Target, ribosome maturation factor RimP from Lactobacillaceae: MSELTDKVAKLIAPIISDFKDINLFDIDFNKEGSDWYLHVYVDKNGGISVDDCALISDQISTKLDGYPDLIETAYYLDVSSPGAERVLKTENSLNQSINKYVHVSLYQKINGKKEFEGYLTQVNKNDLVIEYLDKGRQKKLSFNRPDIAQIRLAIDFSKLG

Starting design, a 63-residue minibinder: MLSEEELMLIYREVMRYAIKNRASKKEVEDLMEKILEEYKDDPNADRLAFIFRLILRNLFRRR

Here is the predicted structure of the unmutated complex.
Amino acid sequence: MSELTDKVAKLIAPIISDFKDINLFDIDFNKEGSDWYLHVYVDKNGGISVDDCALISDQISTKLDGYPDLIETAYYLDVSSPGAERVLKTENSLNQSINKYVHVSLYQKINGKKEFEGYLTQVNKNDLVIEYLDKGRQKKLSFNRPDIAQIRLAIDFSKLG
Amino acid sequence: MLSEEELMLIYREVMRYAIKNRASKKEVEDLMEKILEEYKDDPNADRLAFIFRLILRNLFRRR
């Protein structure tokens, strides 16, 4: 935990304490692509709700507005639970996610890209297969498991309206 | 019925969409409208509307 995240933790601690049974799990400040993110991970006995995360986020954002010089770069605030990423870490979670939309990140670029989205159609011993639309055409892409840095659930927004 | 896990996924994925695509407020509002229409008969539709309002405040704060 950096000096900055220690300062943020102290500043937001009263906000967190106002919510029943909510604990600050961790704070992380990192660059993802071209953007800086302040991640505030919270947890709750009995399970945290999205409503809790959204309300906490609103209150933390309001507090940070009063300290515009605390974080010198432009950033985005993300308040969520540690499990909100819906990362698929086990064989069981992978198999239960067949035909669901996923996001795959790789350790190294393939075809100039490190990140891919599509429907998980096969879970094999050594690889995973997604299917996606590319310029209107159905495509398949296979990923060797050692090349995968993370696979998680996502949402196919292209199917809306 | 939308589960808690599905609501959380929508919450995070809308935020990611907005940030990754440098989406305008209008573009985010248009996505949100499509999602709300998809789930208009779901018991948790009002919860979606609530969290979407807070997402917009967070994303388009003057900072």

The site comprised two hydrophobic patches on the target, one around Val50 and Ala84 and another around Ile155 and Phe157, together with the acidic Asp78 and Glu85. Helix 1 of the binder reached all of these, helix 2 lay against target Phe157 and Leu160, and helix 3 faced target Ala54 and Asp58. All complexes were modelled, and every outcome was predicted from them rather than measured. Each round mutated the best design so far, termed the reference.

In round 1, mutating Met8 to Leu gave a poorer predicted binder. The methionine, in helix 1, had rested against target Val50, Cys53 and Ala84, whereas leucine reached only Val50. The shorter, branched side chain probably fitted this surface less well.

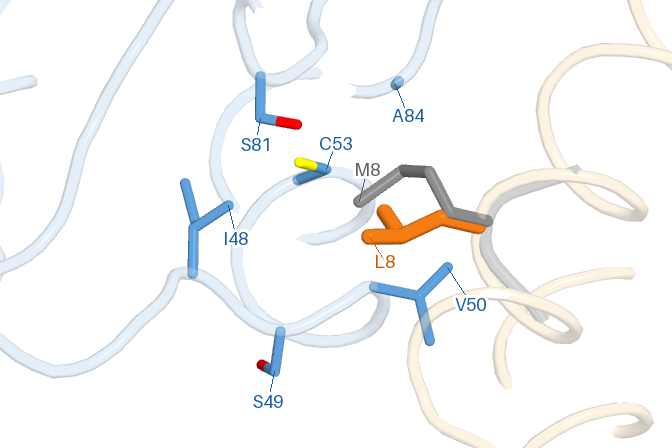
Met8 to Leu, with the old side chain gray, the new one orange and target residues, including Val50, Cys53 and Ala84, blue. Throughout, dashed lines are the polar contacts of just the one model drawn; a bond that most other predictions lack is treated as absent in the text.

In round 2, Arg12 to Lys was predicted to boost binding and entered the reference. At this helix 1 position, lysine preserved the salt bridges to target Asp78 and Glu85 and the hydrogen bond to Ser80, while binder Glu13 gained a hydrogen bond to the backbone of target Ile155. The smaller charged group may have let the helix settle more favorably.

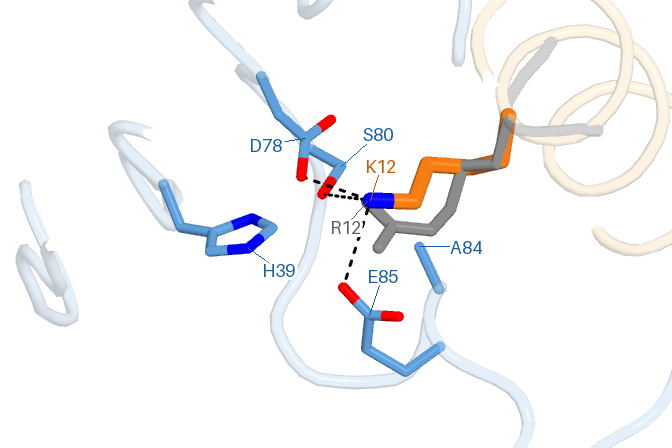
Arg12 to Lys, with target Asp78, Ser80 and Glu85.

Round 3 applied Met8 to Leu to the new reference, and the modelled interaction became much weaker. Leucine retained target Val50, Cys53 and Ala84 this time, but binder Tyr11 lost its contact with target Val50 and its hydrogen bond to the Val79 backbone. Accommodating the branched residue may have disturbed the next helical turn.

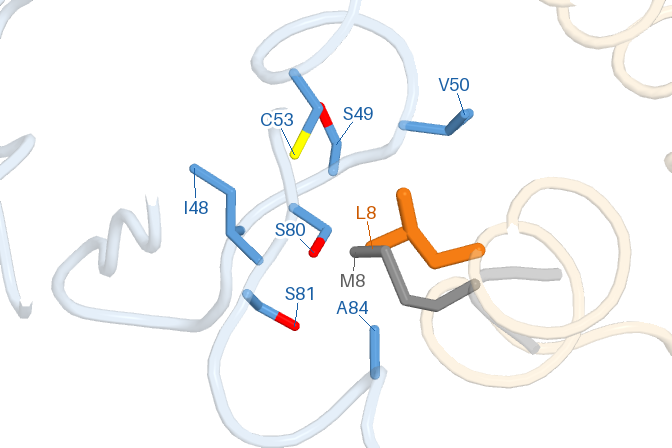
Met8 to Leu, with target Val50, Cys53, Ser80 and Ala84.

Round 4 combined Glu4 to Asp, Glu13 to Pro and Leu54 to Tyr, and ranked far lower. Asp4 lacked the hydrogen bond to the backbone of target Val50, and Pro13 gave up both the salt bridge to target Arg152 and the hydrogen bond to Ile155. Tyr54, in helix 3, shifted toward target Val50 and Cys53. Proline could also have distorted helix 1, although no mutation could be blamed individually.

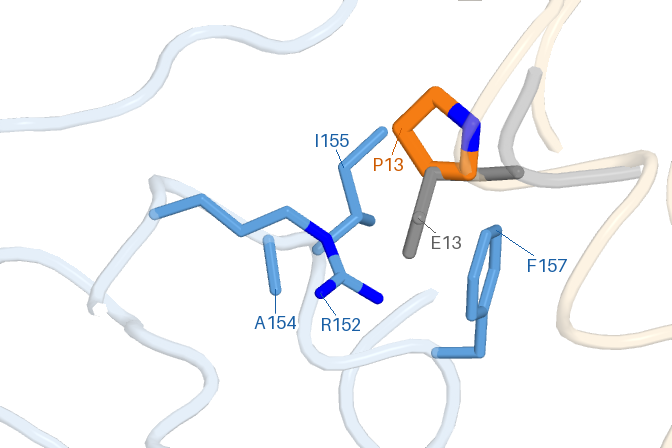
Glu13 to Pro, with target Arg152, Ile155 and Phe157.

In round 5, Asn58 to Ser left predicted binding about the same and was not kept. The asparagine, in helix 3, had hydrogen-bonded to target Ser57 and Ser61, which the shorter serine only grazed. These bonds apparently contributed little net stability.

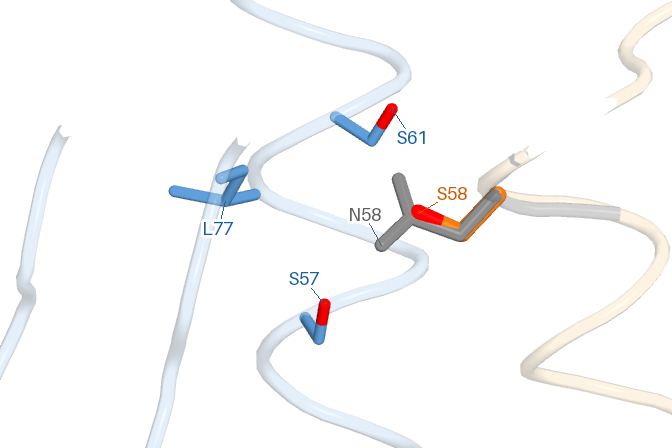
Asn58 to Ser, with target Ser57, Ser61 and Leu77.

In round 6, Arg62 to Pro ranked higher and was carried forward alongside Lys12. Neither residue, in the binder's C-terminal loop, made lasting contact with the target, and the contacts did not explain the gain. Proline may have helped by restricting a flexible tail.

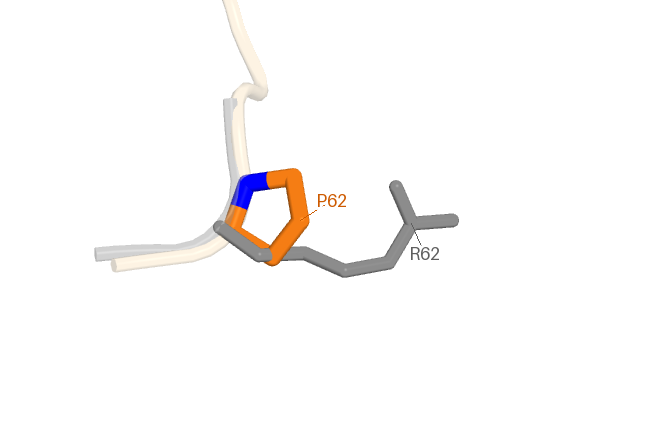
Arg62 to Pro, with no target residue near enough to draw.

Round 7 introduced Met8 to Leu into this reference and was predicted to diminish binding. Leucine kept target Val50 but lost Ala84, and binder Lys12 no longer packed against target Ser80. The flexible methionine again seemed the easier fit.

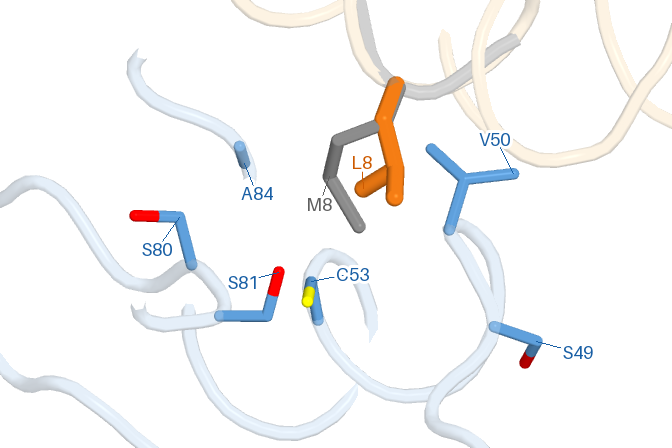
Met8 to Leu, with target Val50, Ser80 and Ala84.

Met32 to Ser, in round 8, produced a far poorer predicted binder. Neither side chain engaged the target consistently, yet binder Lys34 and Ile51 lost contact with target Gly161 and Ala54, respectively. A small polar residue at this helix 2 position may have loosened the binder's own packing.

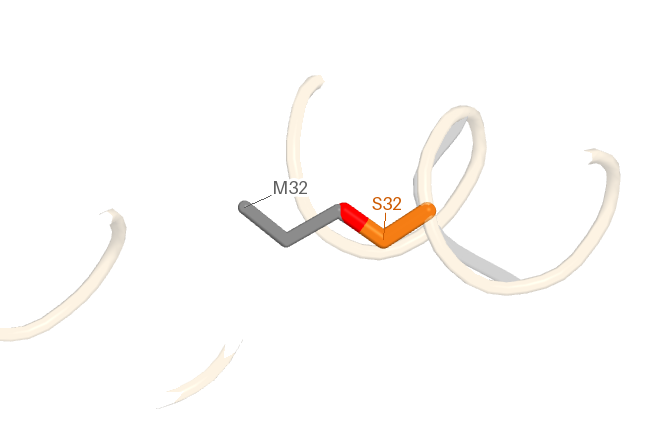
Met32 to Ser, with no target residue within drawing range.

With Asn58 to Glu in round 9, the modelled interaction became weaker. Glutamate hydrogen-bonded to target Ser61 but not Ser57, and binder Tyr11 and Ile51 parted from target Ala54. Since serine had been tolerated, the missing bond was a less likely cause than the added length, or a negative charge near the acidic target helix.

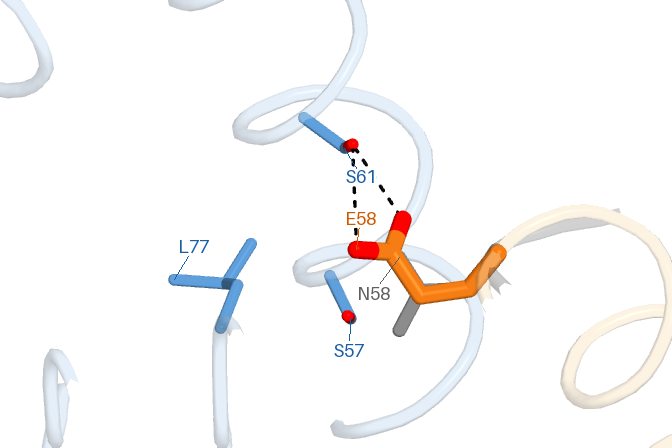
Asn58 to Glu, with target Ser57, Ser61 and Leu77.

In round 10, Ile10 to Arg ranked far lower. The isoleucine, in helix 1, had lain against target Ile155, but the mutant could not be placed reliably on the target, so its contacts were unknown. A long, charged side chain was plausibly ill suited to this hydrophobic spot.

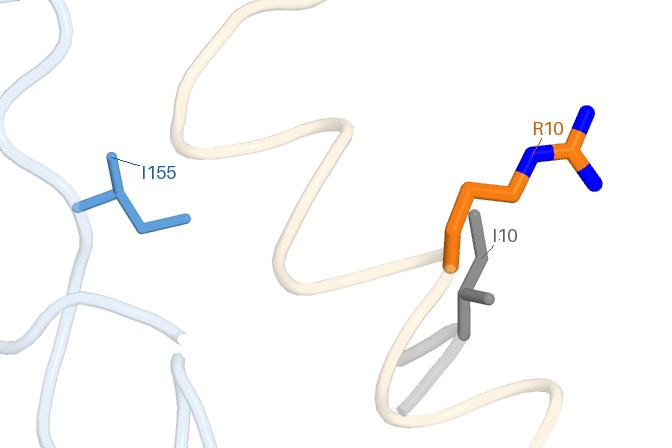
Ile10 to Arg, with target Ile155.

Leu31 to Lys, in round 11, was predicted to diminish binding. This helix 2 position still touched target Phe157, but binder Lys34 lost target Leu160, and binder Asn58 lost its hydrogen bond to target Ser61. Lysine was probably a poorer partner for the aromatic ring, because shielding a charge from water is costly.

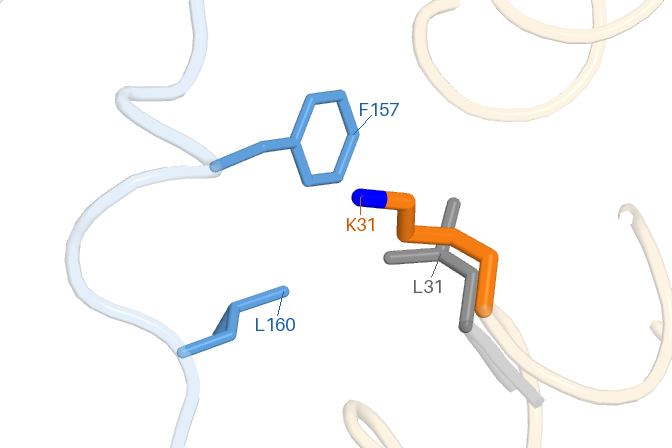
Leu31 to Lys, with target Phe157 and Leu160.

In round 12, Arg63 to His ranked about level with the reference, which was retained. The binder's terminal residue lost its salt bridge to target Asp65 and formed nothing persistent instead, suggesting that this peripheral ion pair was dispensable.

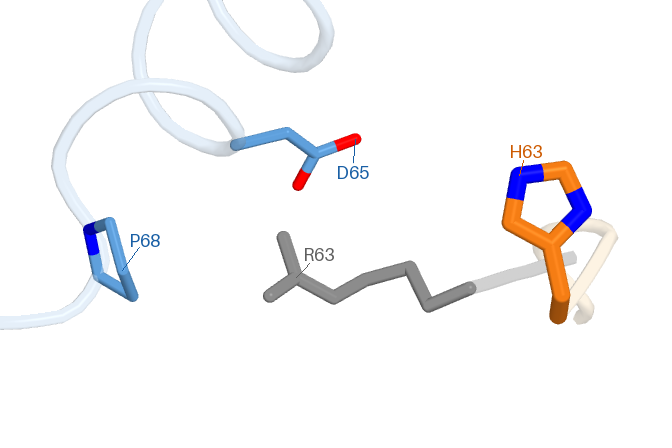
Arg63 to His, with target Asp65 and Pro68.

Lys34 to Met, in round 13, made little difference to predicted binding and was not adopted. Methionine lost target Gly161 but still lay against Leu160. The hydrocarbon portion of either side chain seemed sufficient at this helix 2 position.

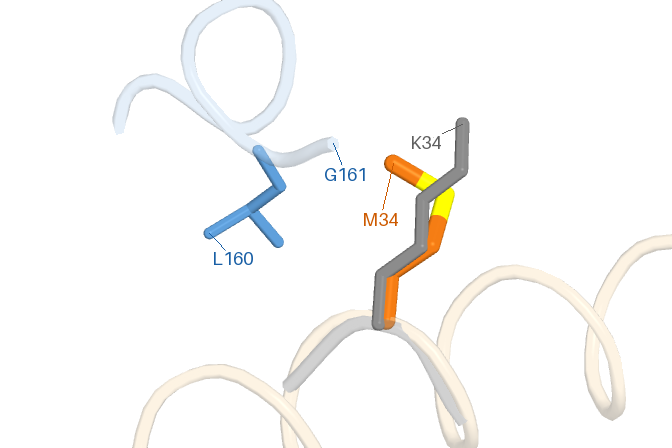
Lys34 to Met, with target Leu160 and Gly161.

In round 14, Glu13 to Leu made the modelled interaction much weaker. Leucine touched target Phe157 and Leu160, but the salt bridge to Arg152 and the hydrogen bond to the Ile155 backbone disappeared. Farther along helix 1, binder Glu4 and Met8 also lost contacts. Glutamate's polar interactions therefore appeared to position the helix, consistent with round 4.

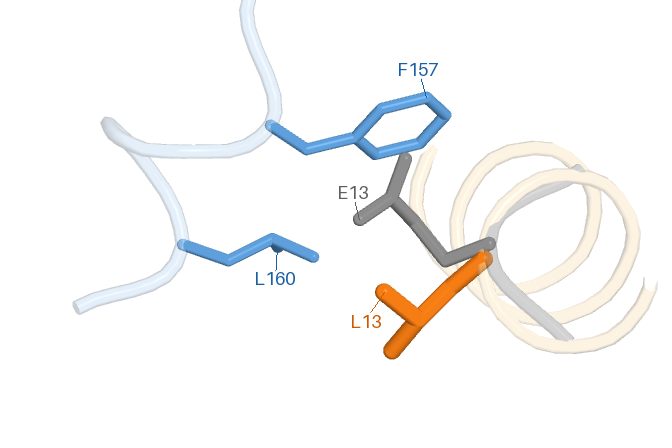
Glu13 to Leu, with the old binder superposed on the new pose beside target Phe157 and Leu160.

Round 15 combined Met8 to Leu, Leu9 to Phe and Ile55 to Val, giving a better predicted binder that became the reference. Leu8 contacted target Cys53 as well as Val50 and Ala84. Phe9 kept target Leu153 and Ile155 and added Arg86 and Ala154, while position 55, in helix 3, had no stable target contact before or after. Because Leu8 alone had ranked lower on the same reference, one or both accompanying mutations presumably compensated. Broader coverage by the aromatic ring and altered packing within the binder were both possible explanations.

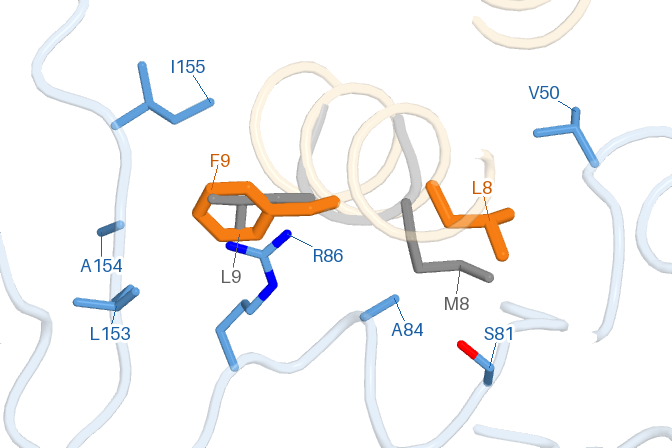
Met8 to Leu and Leu9 to Phe, with target Val50, Ala84, Arg86, Leu153 and Ile155.

Round 16 combined Leu7 to Glu, Val14 to Ile and Arg22 to Gln; it ranked about the same, and the reference stood. Glu7 left target Val50 and sat near the like-charged Asp51, Ile14 maintained contact with target Phe157, and Gln22, in a loop, lost the salt bridge to target Asp35. New packing elsewhere, including binder Tyr11 against target Val50, may have offset these losses.

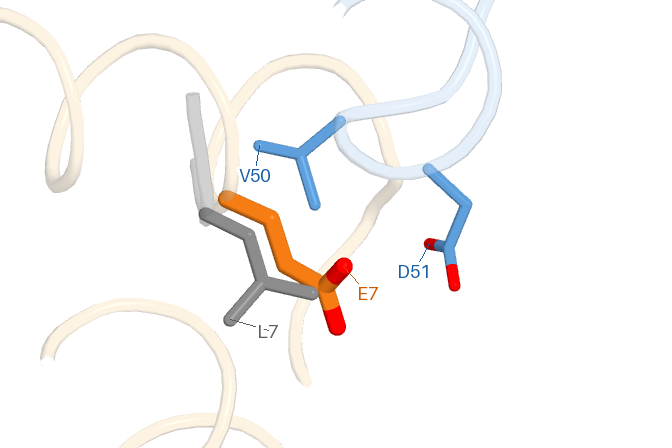
Leu7 to Glu, with target Val50 and Asp51.

The best design came from round 15, carried Leu8, Phe9, Lys12, Val55 and Pro62, and ranked far higher than the start, with a confidently predicted interface.

Final design: MLSEEELLFIYKEVMRYAIKNRASKKEVEDLMEKILEEYKDDPNADRLAFIFRLVLRNLFRPR

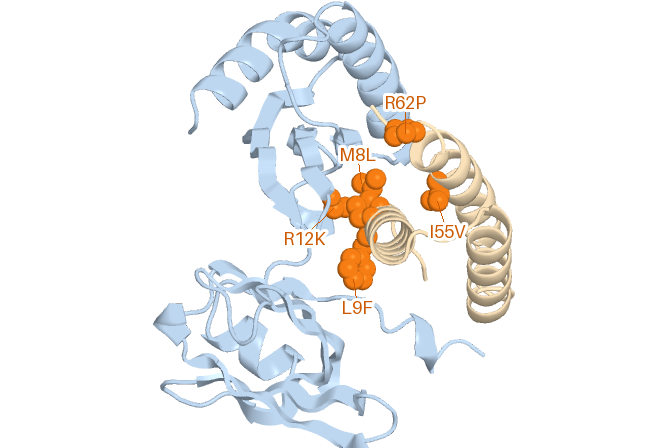
The final complex, with the target pale blue, the binder pale orange and side chains that differ from the start as orange spheres.

Overall, the predictions favored an interface carried by binder helix 1, with complementary charges set among hydrophobic residues. They preferred lysine at position 12, facing target Asp78 and Glu85, and glutamate at 13, facing target Arg152. Nonpolar side chains suited binder positions 8, 9, 10 and 31, near target Val50, Ile155 and Phe157. At position 8, methionine ranked above leucine except when Phe9 and Val55 came with it. Away from direct contact, proline was favored at binder position 62 and methionine at 32, while 34 and 63 tolerated the substitutions tried. The predictions argued against positive charge at binder positions 10 and 31, glutamate at 58, a small polar residue at 32, and loss of the carboxylate at 13.